# Side-chain swaps in a minibinder against a MarR family regulator

The target is a DNA-binding MarR family transcriptional regulator from Halomonadaceae.

Target sequence: MDNNNTKNKKDQKEDSKTKVGFQKFAFFSFDKEGYVMRLRKYETAVRRRIKQLRENKKMVSNKEALQSIEKEIKTLKGKLLNNTDNAVLYYFIEHIDYDNKVDMDKVKKTQKAIADELCLDNAEVSRAFKKLKELNLISFSKSGHALEKIWVSPFILWRGGAGAHYKLMKELREEFRGIPFETKLKAA

Starting binder: MSMKEFLKAALRSLSEEDLKKFLKSIDKKLDEIESSGGKNIPKVLQELFDQLGDLVIRNIVNSP

Computed backbone of the complex, before any changes:
């Protein structure tokens, strides 16, 4: 951790206190234990909910309620990441660049080529891309089969300029300030 | 696609209660940054992203 923030090598005024902030930021950005812990937090939360539903199922005798609980458990099991999902996600994390963009010069540019490089089944990798996108763990755009841009969710790890992210938080606050909430219709 | 759009999608997915809570946290944390003259930006942003990450995980778990 002897490197400063991305641009502070010329900005020595911040050195008196910035080491603490830089260590925390770098910890989440480059510490594999940091993003591994967040992925385990995700898995634990899903498994805890499944366990809770299994206990609830023991206390219910109504057939429609039992079927509803079993459907919810099946849906939650589908949110657990399998080996292929993790392999794809890790492949992108290893090549993550500033602002959580994947460095497209360092990765294969089709789902098939990625499956070949990881020695994984093509159909499983295709499903992993869809699943990771639906879970908001990655975002990507394609032109035909060619991947153009890939982003990793900032909620797993964060790599970027602190000033740019501060400015972004200000923009989001203003955009969402005072907006009436319509939560009643979201899951109807 | 961009970091901003990623965060907007996450915020739109939150319940009204969670969104209000997070917006209050943004206000508090931005005030901390401004009061410190910008010296604590990485620490404060890390705390915000940790909070949002916890809310996003909860939303994923509870979403049908």
């Amino acid at each position: 951790m002897d490197n400063n923030n991305t641009k502070n090598k010329k900005d020595q005024k911040e050195d008196s206190k910035t080491k603490v902030g830089f260590q925390k930021f770098a910890f989440f950005s480059f510490d594999k234990e940091g993003y591994v812990m967040r992925l385990r937090k995700y898995e634990t939360a899903v498994r805890r909910r499944i366990k809770q539903l299994r206990e609830n199922k023991k206390m219910v005798s109504n057939k429609e309620a039992l079927q509803s609980i079993e459907k919810e458990i099946k849906t939650l099991k589908g949110k657990l990441l399998n080996n292929t999902d993790n392999a794809v996600l890790y492949y992108f994390i290893e090549h993550i660049d500033y602002d959580n963009k994947v460095d497209m010069d360092k990765v294969k540019k089709t789902q098939k080529a990625i499956a070949d490089e990881l020695c994984l089944d093509n159909a499983e990798v295709s499903r992993a891309f869809k699943k990771l996108k639906e879970l908001n763990l990655i975002s990507f755009s394609k032109s035909g089969h060619a991947l153009e841009k890939i982003w990793v969710s900032p909620f797993i790890l964060w790599r970027g300029g602190a000033g740019a992210h501060y400015k972004l938080m200000k923009e989001l606050r203003e955009e969402f300030r005072g907006i009436p909430f319509e939560t009643k219709l979201k899951a109807a | 696609m961009s970091m901003k759009e990623f965060l907007k999608a996450a915020l739109r997915s939150l319940s009204e209660e969670d969104l209000k809570k997070f917006l209050k946290s943004i206000d508090k944390k931005l005030d901390e940054i401004e009061s410190s003259g910008g010296k604590n930006i990485p620490k404060v942003l890390q705390e915000l992203f940790d909070q949002l990450g916890d809310l996003v995980i909860r939303n994923i778990v509870n979403s049908p």

All structures and binding outcomes here come from computed predictions, not from measurements.

## The nonpolar patches and their charged rim

The first design makes the swap L19→F in binder helix 2, where the leucine rests against target F176 and F181. Predicted affinity is essentially unchanged, and the starting binder remains the working design. The phenylalanine meets the same two rings, so its extra bulk appears to add little.

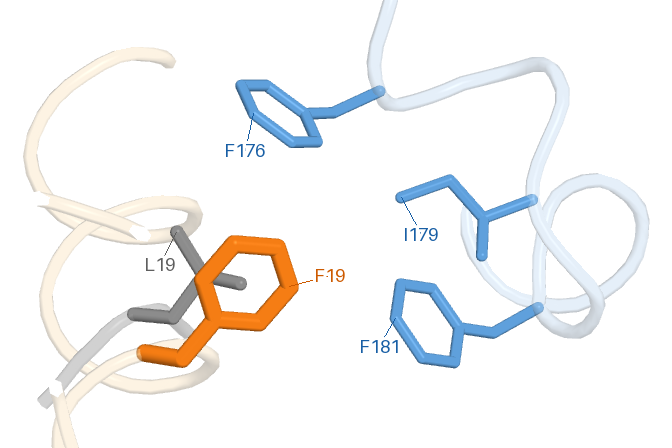
L19→F beside target F176 and F181, with the old side chain gray, the new one orange and target residues blue. These views use one predicted model apiece and draw its polar contacts as dashes; only those that persist from model to model count as bonds in the text.

The next design pairs A10→V in helix 1 with F49→Y in helix 3. A10 touches target F155, while F49 lies against target W158 and M169. The pair is predicted to stabilize the complex, and both swaps enter the working design. Y49 keeps the old partners and adds target P154, whereas V10 only grazes target N136 and S153. This hints at the tyrosine, but neither swap is tested alone.

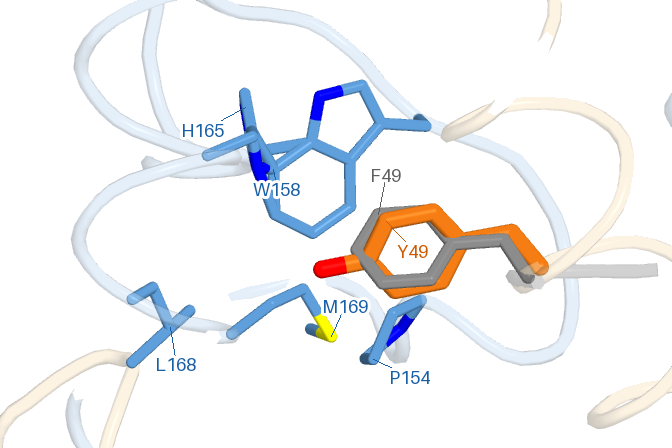
F49→Y among target P154, W158 and M169.

At the binder's N-terminus, M1→F and S2→E replace a methionine that leans on target W151 and a serine that just brushes it. The design scores level with the working design and is set aside. E2 takes over the W151 contact, while F1 only skims target K149, so one contact seems to be traded for another.

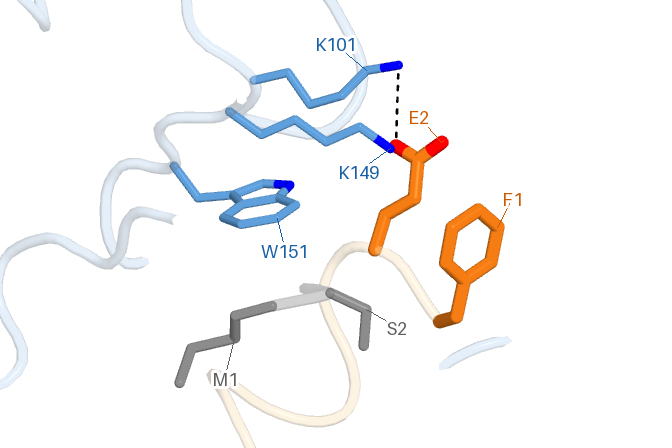
M1→F and S2→E near target K149 and W151, with the old binder laid onto the new pose.

K8→R and D27→E both conserve charge. Binder K8 touches target L172 and forms a salt bridge with E175; binder D27 touches target R173 and pairs with R177. Predicted affinity holds steady, and neither swap is kept. Both salt bridges survive, suggesting that either length of side chain can reach its partner.

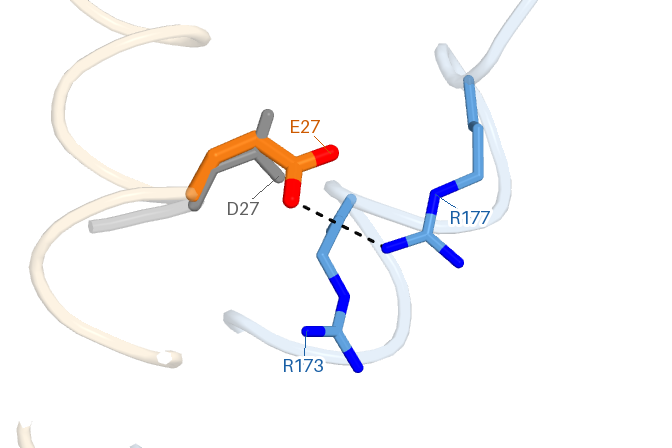
D27→E beside target R173 and R177.

## The position 6 site and the face of helix 3

F6→Y alters a helix 1 ring nestled among target I138, S139 and W151 through P154. It comes with L45→F in helix 3, where the leucine meets target A162, H165 and Y166. The design scores about the same as the working design and is dropped. Y6 hydrogen-bonds to the backbone of target N136 but leaves I138, W151 and V152. F45 exchanges target A162 for W158 and M169. These gains and losses may cancel.

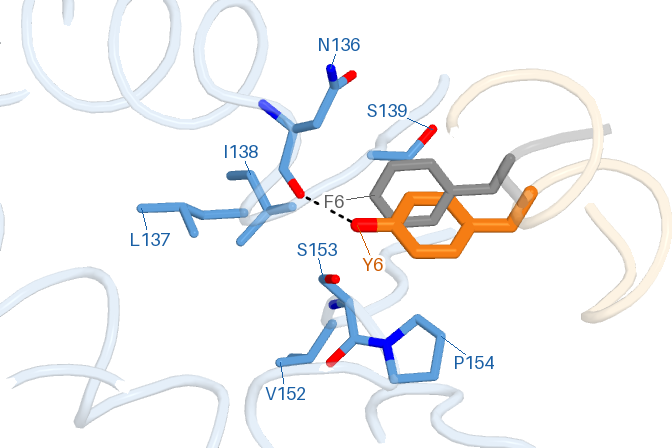
F6→Y among target N136, S139, S153 and P154.

G53→V and V56→L enlarge two helix 3 residues facing target F155, which the glycine grazes and the valine rests against. Predicted affinity falls sharply, and both swaps are discarded. V53 presses on target R38 and F155, and L56 stays on F155. Binder Y49 shifts from target M169 toward R38, while binder D50 loses its salt bridge to that arginine. Crowding where glycine left room is a plausible cause, though the two swaps are not separated.

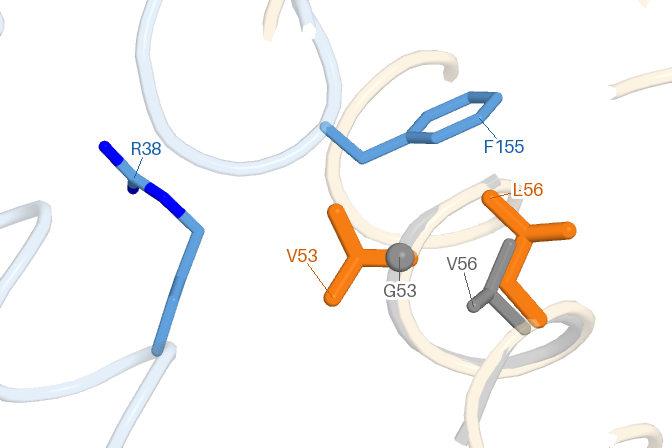
G53→V and V56→L beside target R38 and F155.

F6→M puts a flexible chain in place of the ring contacting target I138, S139 and W151 through P154. Predicted affinity barely moves, so F6 stays. Methionine reaches all the same residues, which suggests that nonpolar bulk serves here without being aromatic.

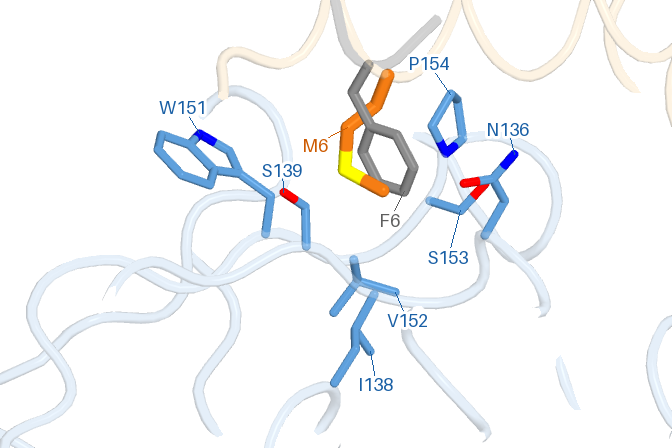
F6→M among target I138, S139, W151 and P154.

I41→M and I60→V sit at opposite ends of helix 3. I41 scarcely reaches target A162; I60 contacts target Y42 and K79, with a hydrogen bond from its backbone to the lysine. Predicted affinity rises, and this becomes the working design. M41 lies against target F22, A162 and Y166, V60 preserves the isoleucine's contacts, and binder Y49 trades target M169 for R38 and L157. Methionine's longer reach may explain the gain, but the credit belongs to the pair.

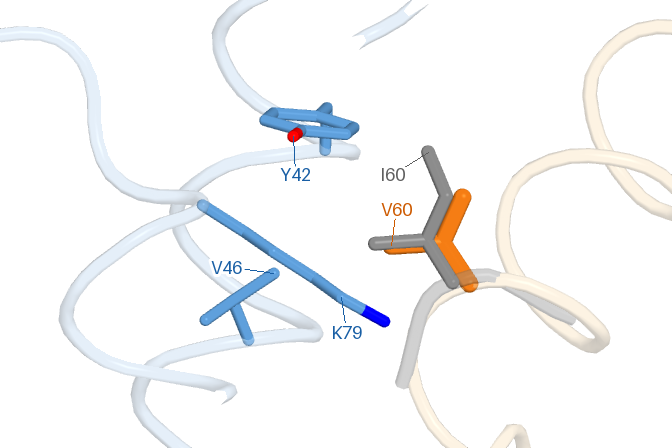
I60→V beside target Y42, V46 and K79.

Another design combines F6→M, in the site around target W151, with D27→S, where the aspartate now forms salt bridges with target R173 and R177. It scores on a par with the working design and is not adopted. M6 keeps most of the ring's contacts, while S27 makes only glancing contact with target R173. The salt bridges from position 27 thus appear dispensable, perhaps because water competes for these charges.

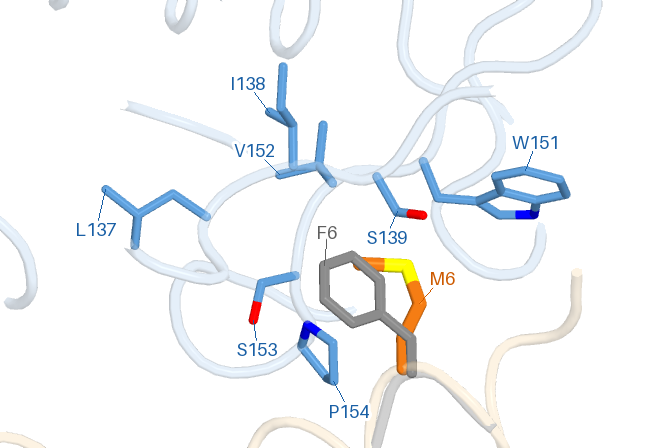
F6→M among target S139, W151, V152 and P154.

## Position 49 and the start of helix 1

Y49→F is paired with V61→W. Binder Y49 lies against target R38, L157 and W158 and hydrogen-bonds to the backbone of I156 and L157. Binder V61 touches target A45, V46 and R49. The swaps are predicted to destabilize the complex greatly, and neither is retained. F49 contacts only target P154, and W61 loses target A45. Removing the hydroxyl probably costs the bonds to the target backbone, although an oversized tryptophan could also contribute.

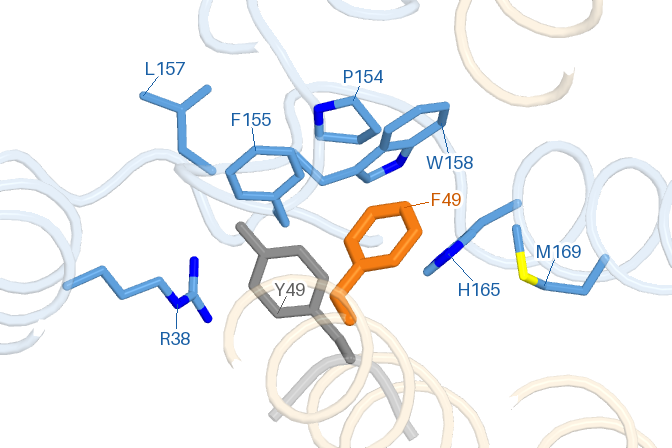
Y49→F among target R38, P154, L157 and W158.

K4→W and D27→Y exchange charges for aromatic rings. Binder K4 touches target L168 and pairs with E171 and E175, while binder D27 pairs with target R173 and R177. Predicted affinity decreases, leaving the working design as it is. W4 lies across target L168, E171 and L172, and Y27 against target R173, but the salt bridges are gone. Since serine is tolerated at position 27, the lost lysine or the added bulk is a likelier cause than the lost aspartate.

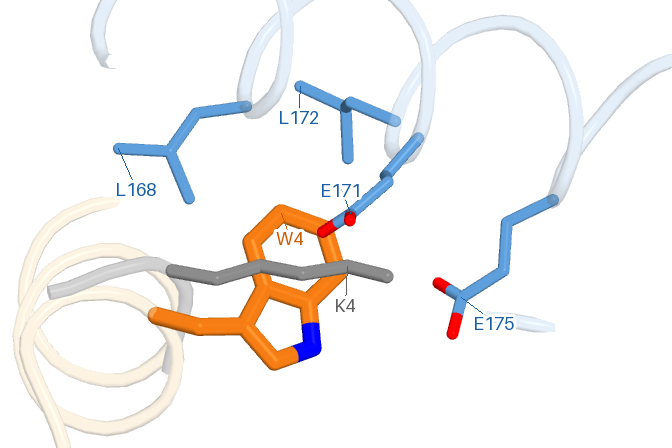
K4→W beside target L168, E171, L172 and E175.

M3→L changes a single helix 1 residue that contacts target D99, N100, P154 and W158. The design scores above the working design and replaces it. Leucine touches the same residues, so the contacts do not explain the gain. Its less flexible side chain may simply cost less to hold in place.

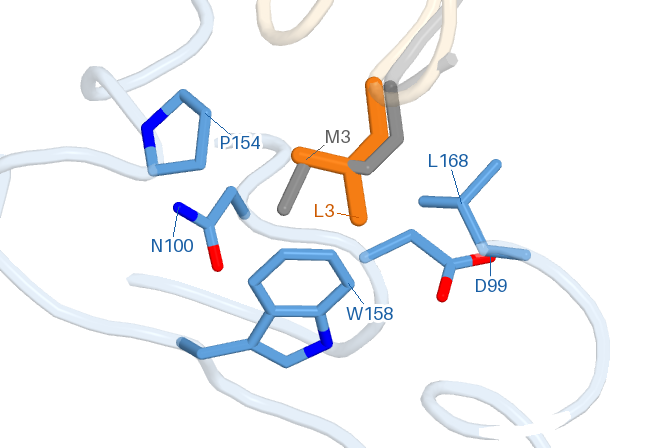
M3→L among target D99, N100, P154 and W158.

## The surfaces around target F155 and Y166

K20→Q alters a helix 2 lysine resting on target F181, and V56→M lengthens the residue against target F155. Predicted affinity stays about where it is, and the swaps are not carried forward. Q20 has no lasting target contact, while M56 keeps target F155 and adds N136, possibly offsetting that loss. Position 56 apparently accepts a larger residue, which points toward G53→V in the earlier sharp fall.

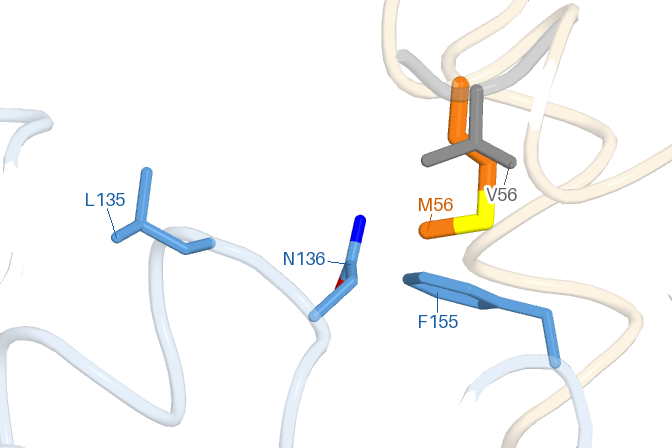
V56→M near target L135, N136 and F155.

F6→M is next combined with L45→I. F6 occupies its site around target W151, and L45 touches target F28, A162, H165 and Y166. The pair scores much like the working design, which stands. M6 gives up target N136 and P154, and I45 trades target F28 and A162 for W158. Both sites stay filled with nonpolar side chains, which may be sufficient.

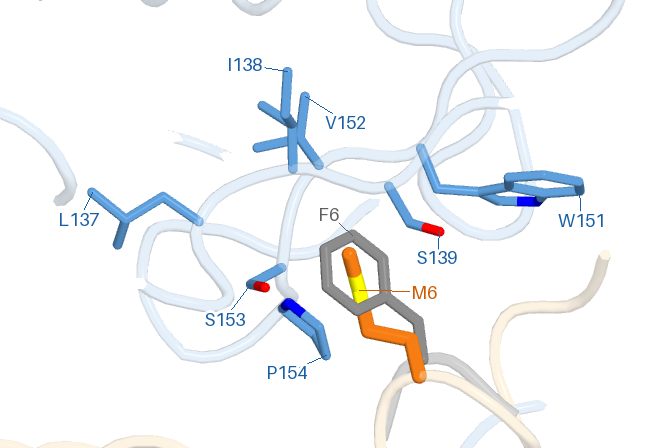
F6→M among target I138, S139, W151 and S153.

L45→I is then made alone, at the leucine contacting target F28, A162, H165 and Y166. Predicted affinity shows no clear change, and leucine is retained. I45 again settles against target W158, H165 and Y166, suggesting that this surface accommodates several hydrophobic shapes.

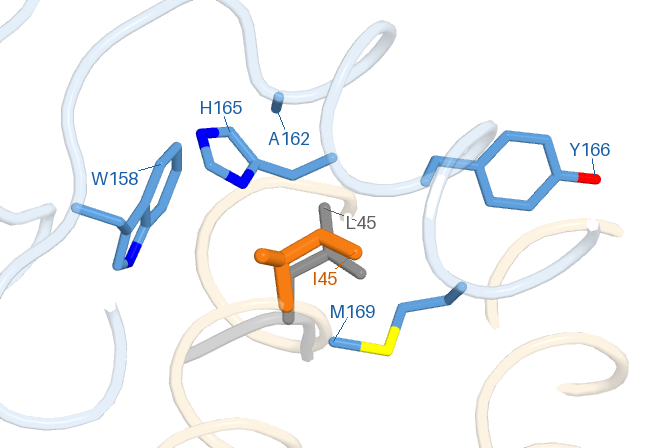
L45→I near target W158, H165 and Y166, with the old binder laid onto the new pose.

A9→S changes a helix 1 alanine that just reaches target N136, and I57→L reshapes a helix 3 residue against target K41, Y42 and F155. The design scores about even with the working design, and neither swap is kept. S9 hydrogen-bonds to target N136 and L57 keeps the old partners, while binder V60 loses its packing against target K79. The new hydrogen bond may do little more than replace one to water.

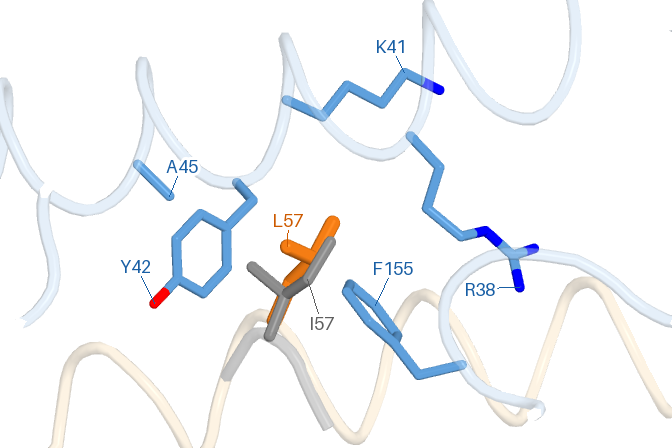
I57→L beside target K41, Y42 and F155.

## The interface as a whole

The best design carries M3→L, A10→V, I41→M, F49→Y and I60→V. It scores far above the starting binder, and its interface is predicted with confidence.

Final binder: MSLKEFLKAVLRSLSEEDLKKFLKSIDKKLDEIESSGGKNMPKVLQELYDQLGDLVIRNVVNSP

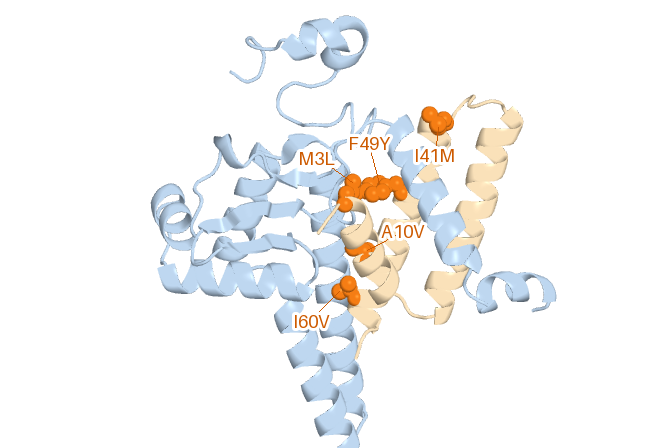
The final complex, with the target pale blue, the binder pale orange and side chains that differ from the start as orange spheres.

The predictions favor a broad nonpolar face with charges at its edge. Binder L3, F6 and L7 gather around target P154; binder L30, M41 and L45 around target Y166; and binder I57, V60 and V61 along the target helix from K41 to R49. Leucine is favored over methionine at position 3, the only gain traced to a single swap. Paired swaps support methionine at 41 and tyrosine at 49, where the side chain can both rest on target W158 and hydrogen-bond to the nearby backbone. Positions 6, 45, 56 and 57 accept more than one hydrophobic side chain, and position 27 does not appear to need its charge.

The predictions also favor keeping lysine at 4 opposite the target's glutamates, glycine at 53 and a compact valine at 61. They argue against adding bulk at these positions or removing the hydroxyl of binder Y49, although each of those cautions rests on a design with two swaps.